# Reading a Binder Interface, One Mutation at a Time

The target is an MBL-fold metallo-hydrolase from *Variovorax boronicumulans*; the sequence shown may be a single domain of it. The binder is a 70-residue minibinder.

Target sequence: MAALQVIPGHGGVFGDVERALLTARKRLAGLERDPEKHARHAMKVLMKFKLLELHAVSHAEWDAWLAGTPYFELIRARFFAGVSLEALTSDLLAELVTVGAAQSDALGVRNA

Starting binder sequence: GRVILRAYLEIDGVKMPNKFIVKKDEALSFLKSLGDDVEYYDDGKKITFVMKNTDIKLKFEVEIEEDDDD

A model of the two together, with the target as the first chain:
Amino acid sequence: MAALQVIPGHGGVFGDVERALLTARKRLAGLERDPEKHARHAMKVLMKFKLLELHAVSHAEWDAWLAGTPYFELIRARFFAGVSLEALTSDLLAELVTVGAAQSDALGVRNA
Amino acid sequence: GRVILRAYLEIDGVKMPNKFIVKKDEALSFLKSLGDDVEYYDDGKKITFVMKNTDIKLKFEVEIEEDDDD
């Protein structure tokens, strides 16, 4: 702020307001296009950290964790009301597998 | 060593904590892969990561635990 400003007064205050306005404009431009994409991203990050902790897990234990962790149902209800939790999380796992972040087979789910 | 990663999901001002115990190098590698989608701060005792969304705030705190590296 100081070295690049011509503002005579509280440069930090003006810098904070300008940064907040720029952040709001970026959010309006980017997030208004697909808030559901952001919700899916958050769920995938949570799933990946659980796989980092578990390394490998049976499908039954994986499904029990997804069903027993309120984050997933809360996000589902808010952003994906027409989709079952099972269908949503199965699709998210498939995305993780596609990008190489997870592996899934008949034995279970593994960190990759 | 292992680290404690605490995740906080905030929706409508309500925070719901979760905790993961993960290997440090794996957690840092994944967090680096998130690139500019993540803001972070390291104060020497913990690493805090924040993933920003309009309706969802997801925060990760990594507490470094050194119980098996001595």
């Amino acid at each position: 702020m100081a070295a690049l400003q011509v503002i005579p007064g509280h440069g930090g205050v003006f810098g904070d307001v300008e940064r907040a306005l720029l952040t709001a404009r970026k959010r309006l431009a980017g997030l208004e296009r697909d808030p559901e994409k952001h919700a899916r991203h958050a769920m995938k990050v949570l799933m990946k950290f659980k796989l980092l902790e578990l390394h490998a897990v049976s499908h039954a234990e994986w499904d029990a964790w997804l069903a027993g962790t309120p984050y997933f149902e809360l996000i589902r209800a808010r952003f994906f009301a027409g989709v079952s939790l099972e269908a949503l999380t199965s699709d998210l796992l498939a995305e993780l597998v596609t990008v190489g972040a997870a592996q899934s087979d008949a034995l279970g789910v593994r960190n990759a | 060593g292992r680290v404690i990663l605490r995740a906080y999901l905030e929706i409508d001002g309500v925070k719901m904590p979760n905790k993961f115990i993960v290997k440090k190098d794996e957690a840092l590698s994944f967090l680096k892969s998130l690139g500019d989608d993540v803001e972070y701060y390291d104060d020497g005792k913990k690493i805090t990561f924040v993933m920003k969304n309009t309706d969802i705030k997801l925060k990760f705190e990594v507490e470094i635990e050194e119980d098996d590296d001595d």

Structures and binding outcomes here are all computed, not measured, and any of them may be mistaken.

## The site and the starting contacts

The target offers a surface built from helices. Its greasy part includes Val45, Leu46, Phe49, Leu52, Tyr71, Leu74 and Phe79. Around these sit positive charges (Lys44, Lys48, Lys50, Arg78), two histidines (His38, His41) and an acid, Glu53.

The starting binder meets this surface with strands, one helix and some loops. On strand 1, binder Leu5, Leu9 and Ile11 cover Phe49, Tyr71 and Leu74, while Asp12 forms a salt bridge with Arg78. On strand 2, Phe20 reaches Leu46, Phe49, Lys50 and Trp65. Phe30 on helix 1 lies against Val45, Lys48, Phe49 and Leu52. Asn53 and Ile56, in a loop, meet His38, Ala39 and Phe79.

## Helix 1 and the loop near His38

We begin on helix 1 with Glu26Lys. Glu26 only grazes target Leu52 and His55. Glu26Lys in the binder is expected to lower affinity for the target, so the starting design stays in place. The model gives no reliable placement for Lys26, so contacts cannot explain the result. One possibility is that a positive charge is less welcome than a negative one on this lysine-rich surface.

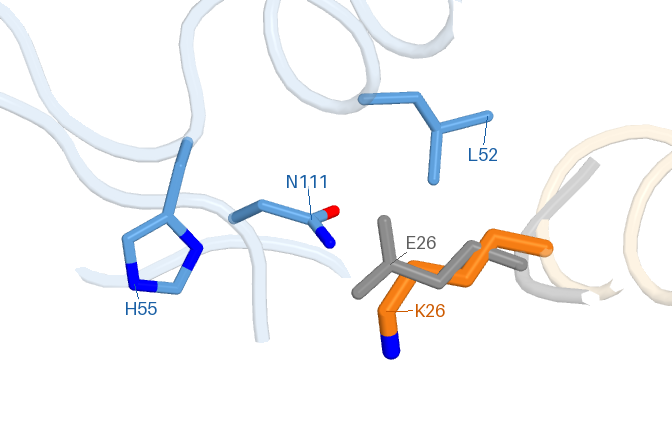
Glu26Lys in close-up, with the old side chain in gray, the new one in orange and target residues Leu52, His55 and Asn111 in blue. Only one of the repeated predictions is pictured each time, with dashes for its possible hydrogen bonds; the description keeps to bonds found in a majority of the models.

The next variant pairs Ala27Tyr with Asn53Met. Ala27 lightly touches target Phe49 and Leu52 from the helix; Asn53 sits against His38 from the loop. Introduce the pair and what you get is a predicted decline in binding. The best design so far is unchanged. Neither new side chain is placed with confidence. Tyrosine is much bulkier than alanine, and methionine gives up asparagine's polarity beside a histidine; either could matter, and the pair cannot tell us which.

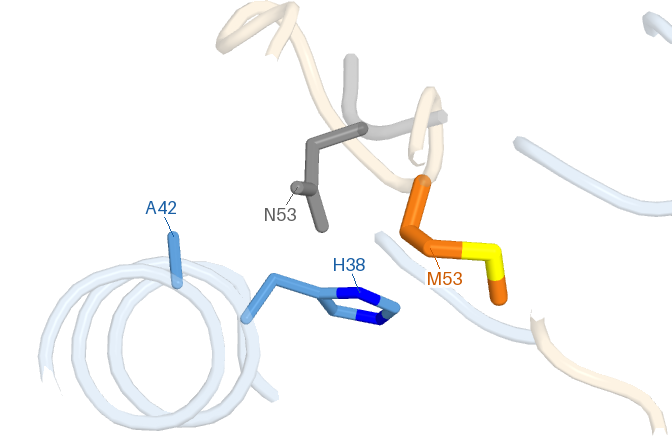
Asn53Met, laid onto the earlier design's pose, near target residues His38 and Ala42.

## Strand 1 and its neighbors

Now three mutations together: Leu9Arg, Ile11Gln and Phe30Trp. Leu9 covers target Tyr71 and Ile75, Ile11 covers Leu74 and Arg78, and Phe30 lies on Val45, Lys48, Phe49 and Leu52. Against the target, the trio makes for a worse binder, by prediction, and it is set aside. No dependable pose shows where the new side chains go. Two of the changes put polar groups where greasy ones met a largely greasy patch, a plausible cost, but the share owed to each mutation is unknown.

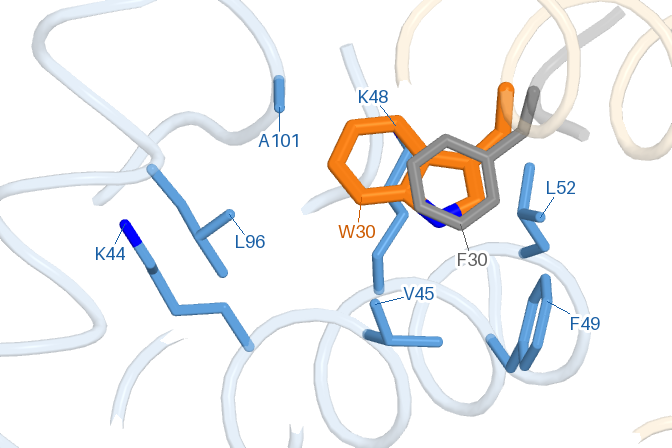
Phe30Trp, with target residues Lys44, Val45, Lys48, Phe49, Leu52, Leu96 and Ala101.

Asp12Phe comes with Ala27Gly. Asp12 holds the salt bridge to target Arg78, and Ala27 still just brushes Phe49 and Leu52. Binding to the target is what is examined for this variant, and the predicted result is parity with the best design so far, which is kept. Phe12 now rests on Arg78, and Gly27 keeps the light touches of alanine. Binder Met51 gains Ala42, while Ile11 loses Arg78. Aromatic rings often interact well with arginine, which may offset the lost charge pairing.

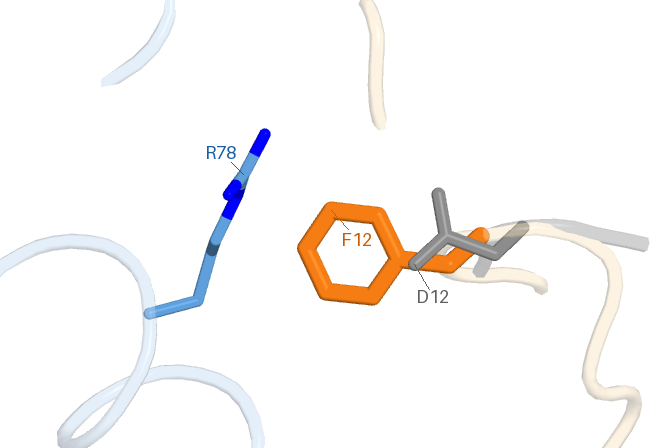
Asp12Phe beside target residue Arg78.

## Positions 53, 30, 55 and 57

Asn53Asp returns to the loop residue that sits against target His38. Note re Asn53Asp: it is predicted to leave affinity for the target as is, and asparagine stays. Asp53 still meets His38, although the whole pose shifts somewhat. Asparagine and aspartate are close in size and both polar, which may be why the swap matters little.

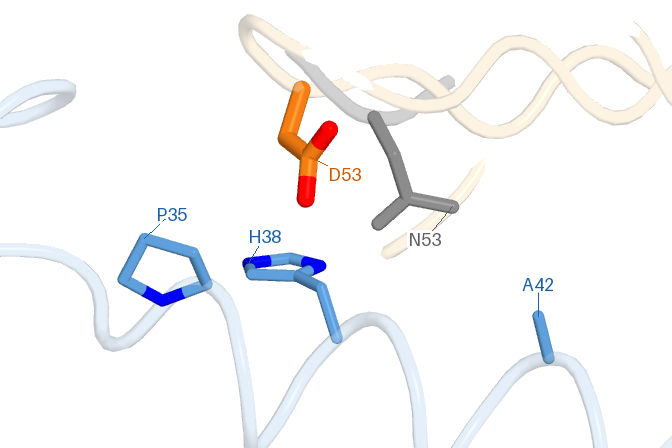
Asn53Asp near target residues Pro35, His38 and Ala42.

Phe30Tyr tests the helix residue that lies against target Val45, Lys48, Phe49 and Leu52. Phe30Tyr in the binder is expected to raise affinity for the target, so this variant becomes the best design so far. Tyr30 keeps Val45, Lys48 and Phe49 but lets go of Leu52, and elsewhere binder Asp37 comes up against His41. Tyrosine retains the aromatic ring while adding a polar group, which may suit a spot shared by greasy residues and a lysine.

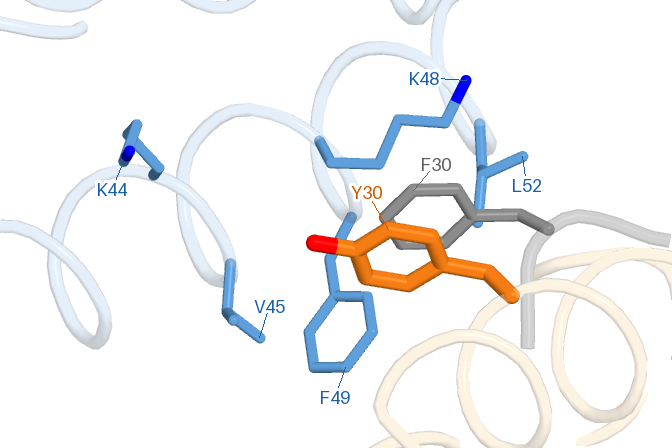
Phe30Tyr, with target residues Lys44, Val45, Lys48, Phe49 and Leu52.

Asp55Val addresses a loop residue that, in the current model, has no lasting contact with the target. Introduce Asp55Val and what you get is no predicted shift in binding; aspartate remains. Val55 does settle against target Phe79. That greasy contact is sensible chemistry, yet it brings no predicted gain, and the contacts do not say why.

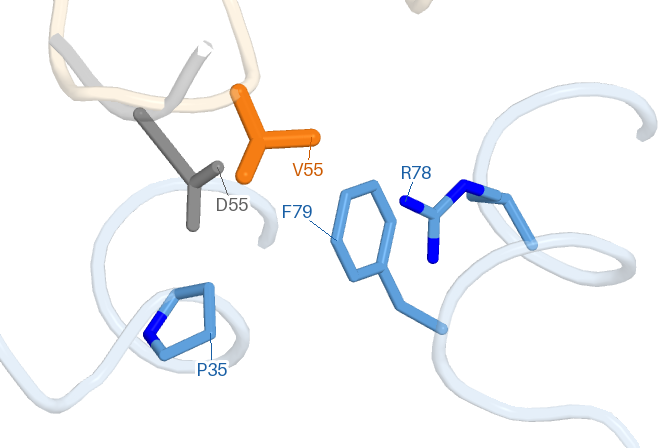
Asp55Val near target residues Pro35, Arg78 and Phe79.

Leu31Lys, Asp55Gly and Lys57Arg arrive together. Leu31 on the helix packs against target Phe49, Asp55 has no steady partner, and Lys57 on strand 5 comes only marginally near Arg78. Against the target, this trio makes for a much worse binder, as modelled, and is dropped. None of the three is placed reliably. Replacing leucine with a charged lysine beside Phe49 is a likely contributor, though the variant does not isolate it.

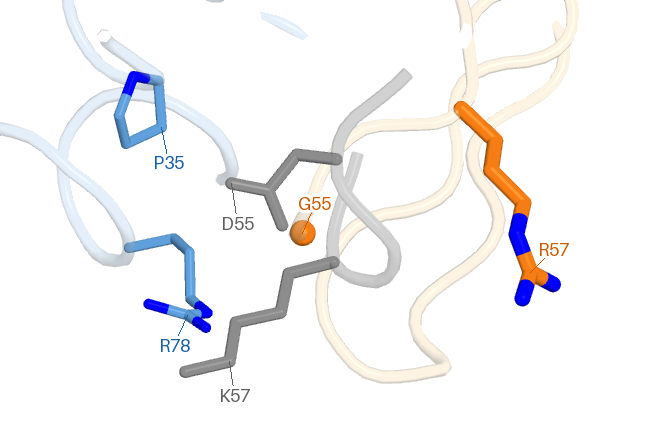
Asp55Gly and Lys57Arg, laid onto the earlier design's pose, near target residues Pro35 and Arg78.

## Strand 2 and target Glu53

Lys19Met and Ile21Asn both fall on strand 2. Lys19 has no steady target contact; Ile21 bonds to target Glu53 through its backbone. Binding to the target is what is examined for the double variant, and the result is a predicted gain over the best design so far. Both mutations are carried forward. Met19 lightly touches Glu53, Asn21 keeps the backbone hydrogen bond, and the side chain of binder Arg2 now hydrogen-bonds to the backbone of Glu53. Asparagine's polarity may suit the neighborhood of an acid better than isoleucine's greasiness, but the two mutations are not separated.

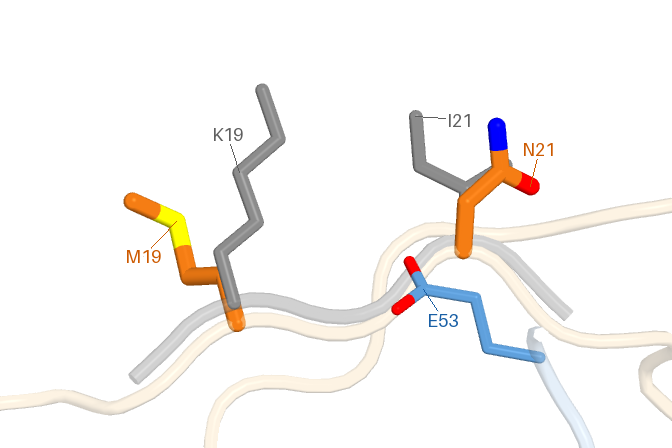
Ile21Asn and Lys19Met beside target residue Glu53.

Ala7Phe, Leu31Ile and Phe60Leu span two strands and the helix. Ala7 barely meets target Leu46, Leu31 rests on Phe49, and Phe60 covers Ala42, Val45 and Leu46. Note re this trio: it is predicted to weaken affinity for the target severely, so it goes no further. Phe7 reaches Leu46 and Tyr71, Ile31 keeps Phe49, and Leu60 retains only Val45. Binder Phe20 gains Glu53, while the Arg2 bond disappears. The smaller side chain at 60 covers less, a possible part of the loss, but blame cannot be divided.

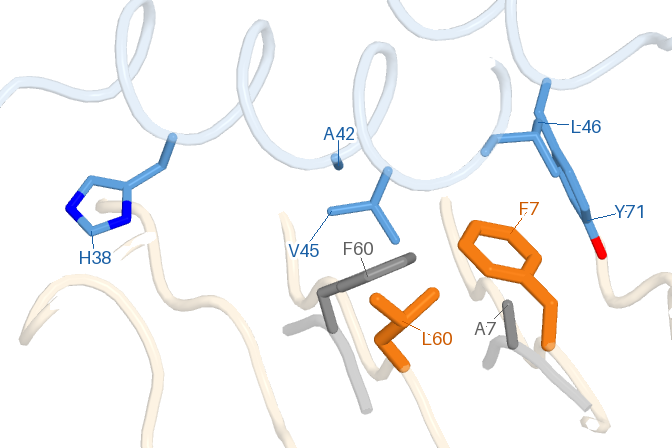
Ala7Phe and Phe60Leu, with target residues His38, Ala42, Val45, Leu46 and Tyr71.

Phe20Glu stands alone. Phe20 covers target Leu46, Phe49, Lys50 and Trp65. Phe20Glu in the binder is expected to lower affinity for the target, and phenylalanine is retained. Glu20 is left with a backbone hydrogen bond to Glu53, and the pose shifts. Val14 and Met19 pick up new contacts, but Arg2, Ile11 and Asn18 each lose one. A charged side chain is a poor substitute for an aromatic one against greasy neighbors, which probably outweighs any attraction to Lys50.

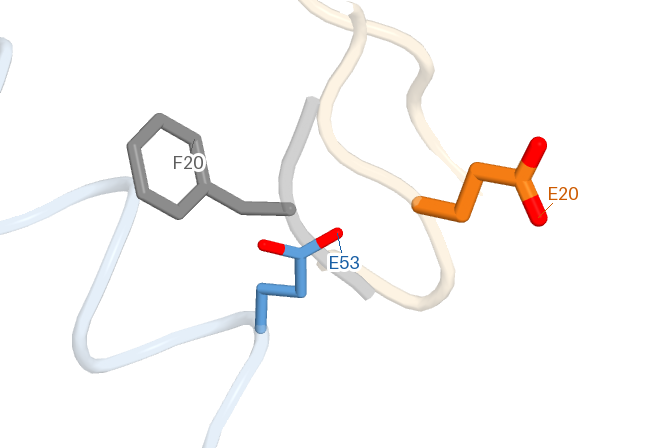
Phe20Glu beside target residue Glu53, with the old binder laid onto the new pose.

## The His41 contact and the middle of strand 2

Asp37Glu extends the loop residue that touches target His41. Introduce Asp37Glu and what you get is, by prediction, no shift in binding, so aspartate stays. Glu37 forms a hydrogen bond with His41. Both residues are acidic, and that shared character may matter more than the difference in length.

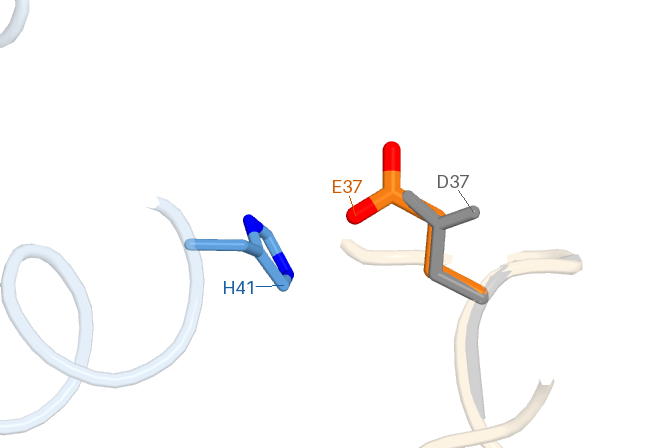
Asp37Glu beside target residue His41, with the old binder laid onto the new pose.

Phe20Leu joins Val22Ile. Phe20 makes the contacts already described, and Val22 lies against target Leu52 and Glu53. Against the target, this pair makes for a far worse binder in the predictions, and it is rejected. Leu20 holds Phe49 and Lys50 and adds Glu53, but loses Leu46 and Trp65; Ile22 adds Phe49. The Arg2 bond is lost again. Losing the aromatic ring at 20 may be costly, though Val22Ile could share the blame.

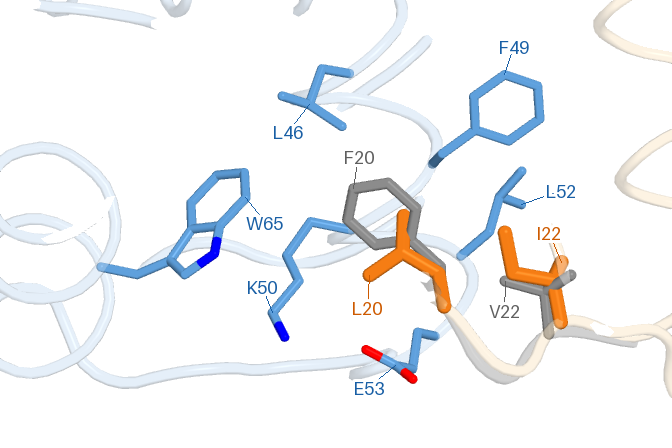
Phe20Leu and Val22Ile, with target residues Leu46, Phe49, Lys50, Leu52, Glu53 and Trp65.

## Strand 5, strand 2 and the outer loops

Lys57Tyr removes a positive charge that sits close to target Arg78, a like-charged neighbor. Binding to the target is what is examined for the Lys57Tyr variant, and the result is predicted parity with the best design so far, which keeps its lysine. Tyr57 finds no steady contact, the pose shifts, and binder Phe60 loses Leu46. Relief from charge repulsion may be balanced by such losses.

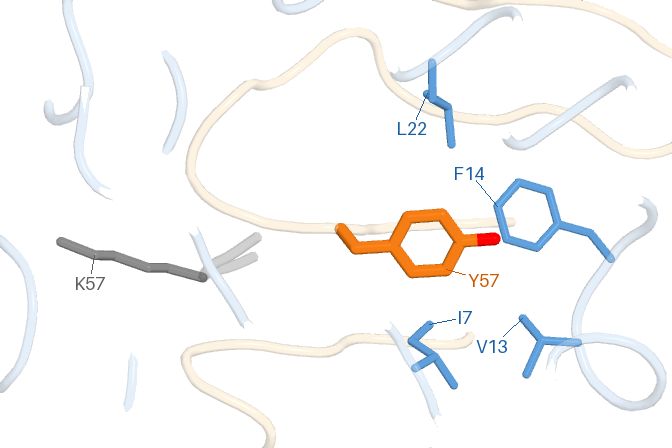
Lys57Tyr near target residues Ile7, Val13, Phe14 and Leu22, with the old binder laid onto the new pose.

Pro17Ile, Met19Pro and Asp70Gln come as a set. Pro17 slightly touches target Tyr71, Met19 does the same to Glu53, and Asp70 touches nothing steadily. Note re this set: it is predicted to improve affinity for the target, and all three mutations are carried forward. Ile17 has no lasting contact, Pro19 still skims Glu53, and Gln70 remains free. Elsewhere, the side chain of Asn53 hydrogen-bonds to the backbone of His38 and Ile56 reaches Ile75, while Phe20 loses Leu46. The mutated residues' own contacts do not explain the gain, and no one of them can claim it.

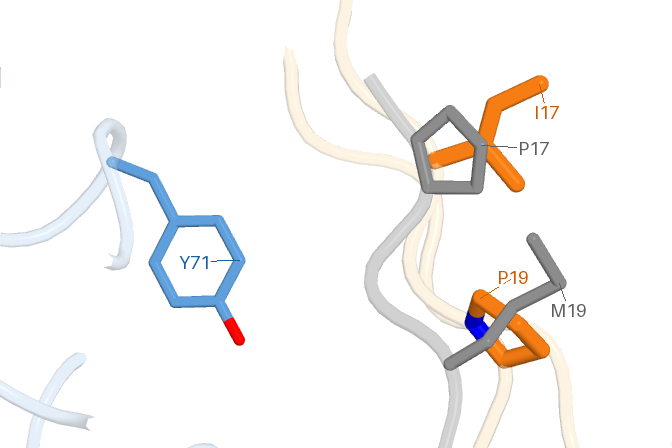
Met19Pro and Pro17Ile near target residue Tyr71.

Ile11Leu, Asn18His and Thr54Pro complete the series. Ile11 covers target Leu74, Ile75 and Arg78, Asn18 sits on Tyr71, and Thr54 has no steady contact. The trio in the binder is expected to leave affinity for the target intact, and the best design so far stands. Leu11 adds Phe79, His18 keeps Tyr71, and Pro54 meets His38. Val14 gains Leu74 and Asp55 hydrogen-bonds to His38, but Met51 loses His41. Leucine and isoleucine are similar in size and greasiness, so little change at 11 is unsurprising.

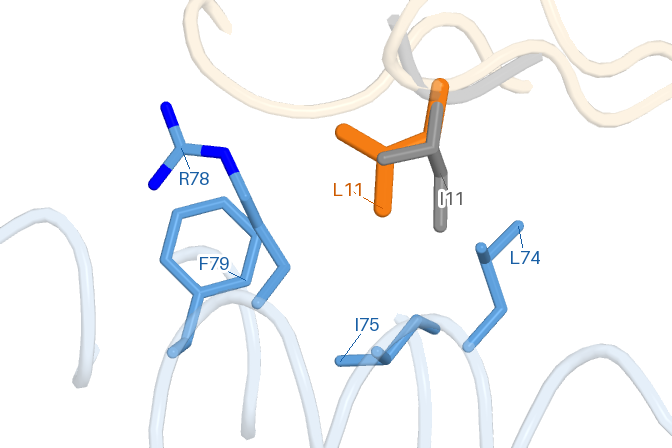
Ile11Leu, with target residues Leu74, Ile75, Arg78 and Phe79 and the old binder laid onto the new pose.

## The complete interface

The overall best is the design carrying Pro17Ile, Lys19Pro, Ile21Asn, Phe30Tyr and Asp70Gln relative to the start. It is predicted to bind far better than the starting binder.

Final binder sequence: GRVILRAYLEIDGVKMINPFNVKKDEALSYLKSLGDDVEYYDDGKKITFVMKNTDIKLKFEVEIEEDDDQ

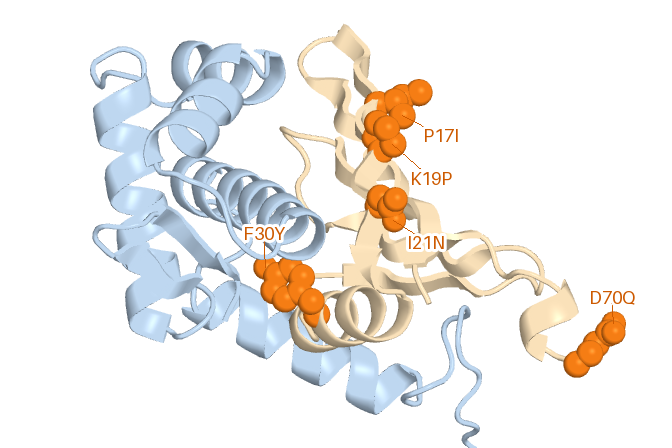
The whole final complex, with the target in pale blue, the binder in pale orange and the side chains that differ from the start as orange spheres.

## What this target wants from a binder

The predictions favor an aromatic side chain at position 20, against target Phe49 and Lys50: glutamate alone is worse, and leucine, tested with Val22Ile, is far worse. At 30 they favor tyrosine over phenylalanine, beside Val45, Lys48 and Phe49. Tryptophan there was tried only within a losing trio, so it remains unresolved.

Greasy residues suit strand 1. Leucine or isoleucine at 11 serves over Leu74, while polar replacements at 9 and 11 appear only in a losing group. Leu31 and Phe60 are best left alone for now, as their changes occur only in poor combinations.

Near the histidines, small polar or acidic side chains do well: asparagine or aspartate at 53 by His38, and aspartate or glutamate at 37 by His41. Near Glu53, asparagine at 21 belongs to a winning pair, and proline at 19 to a winning set; neither is proven alone.

Some positions are forgiving. Asp55Val and Lys57Tyr change little, and the salt bridge from Asp12 to Arg78 seems replaceable by an aromatic contact, at least alongside Ala27Gly. What to avoid most clearly is a charge in place of the aromatic at 20. With more caution, also avoid added positive charge at 26 and bulk at 27.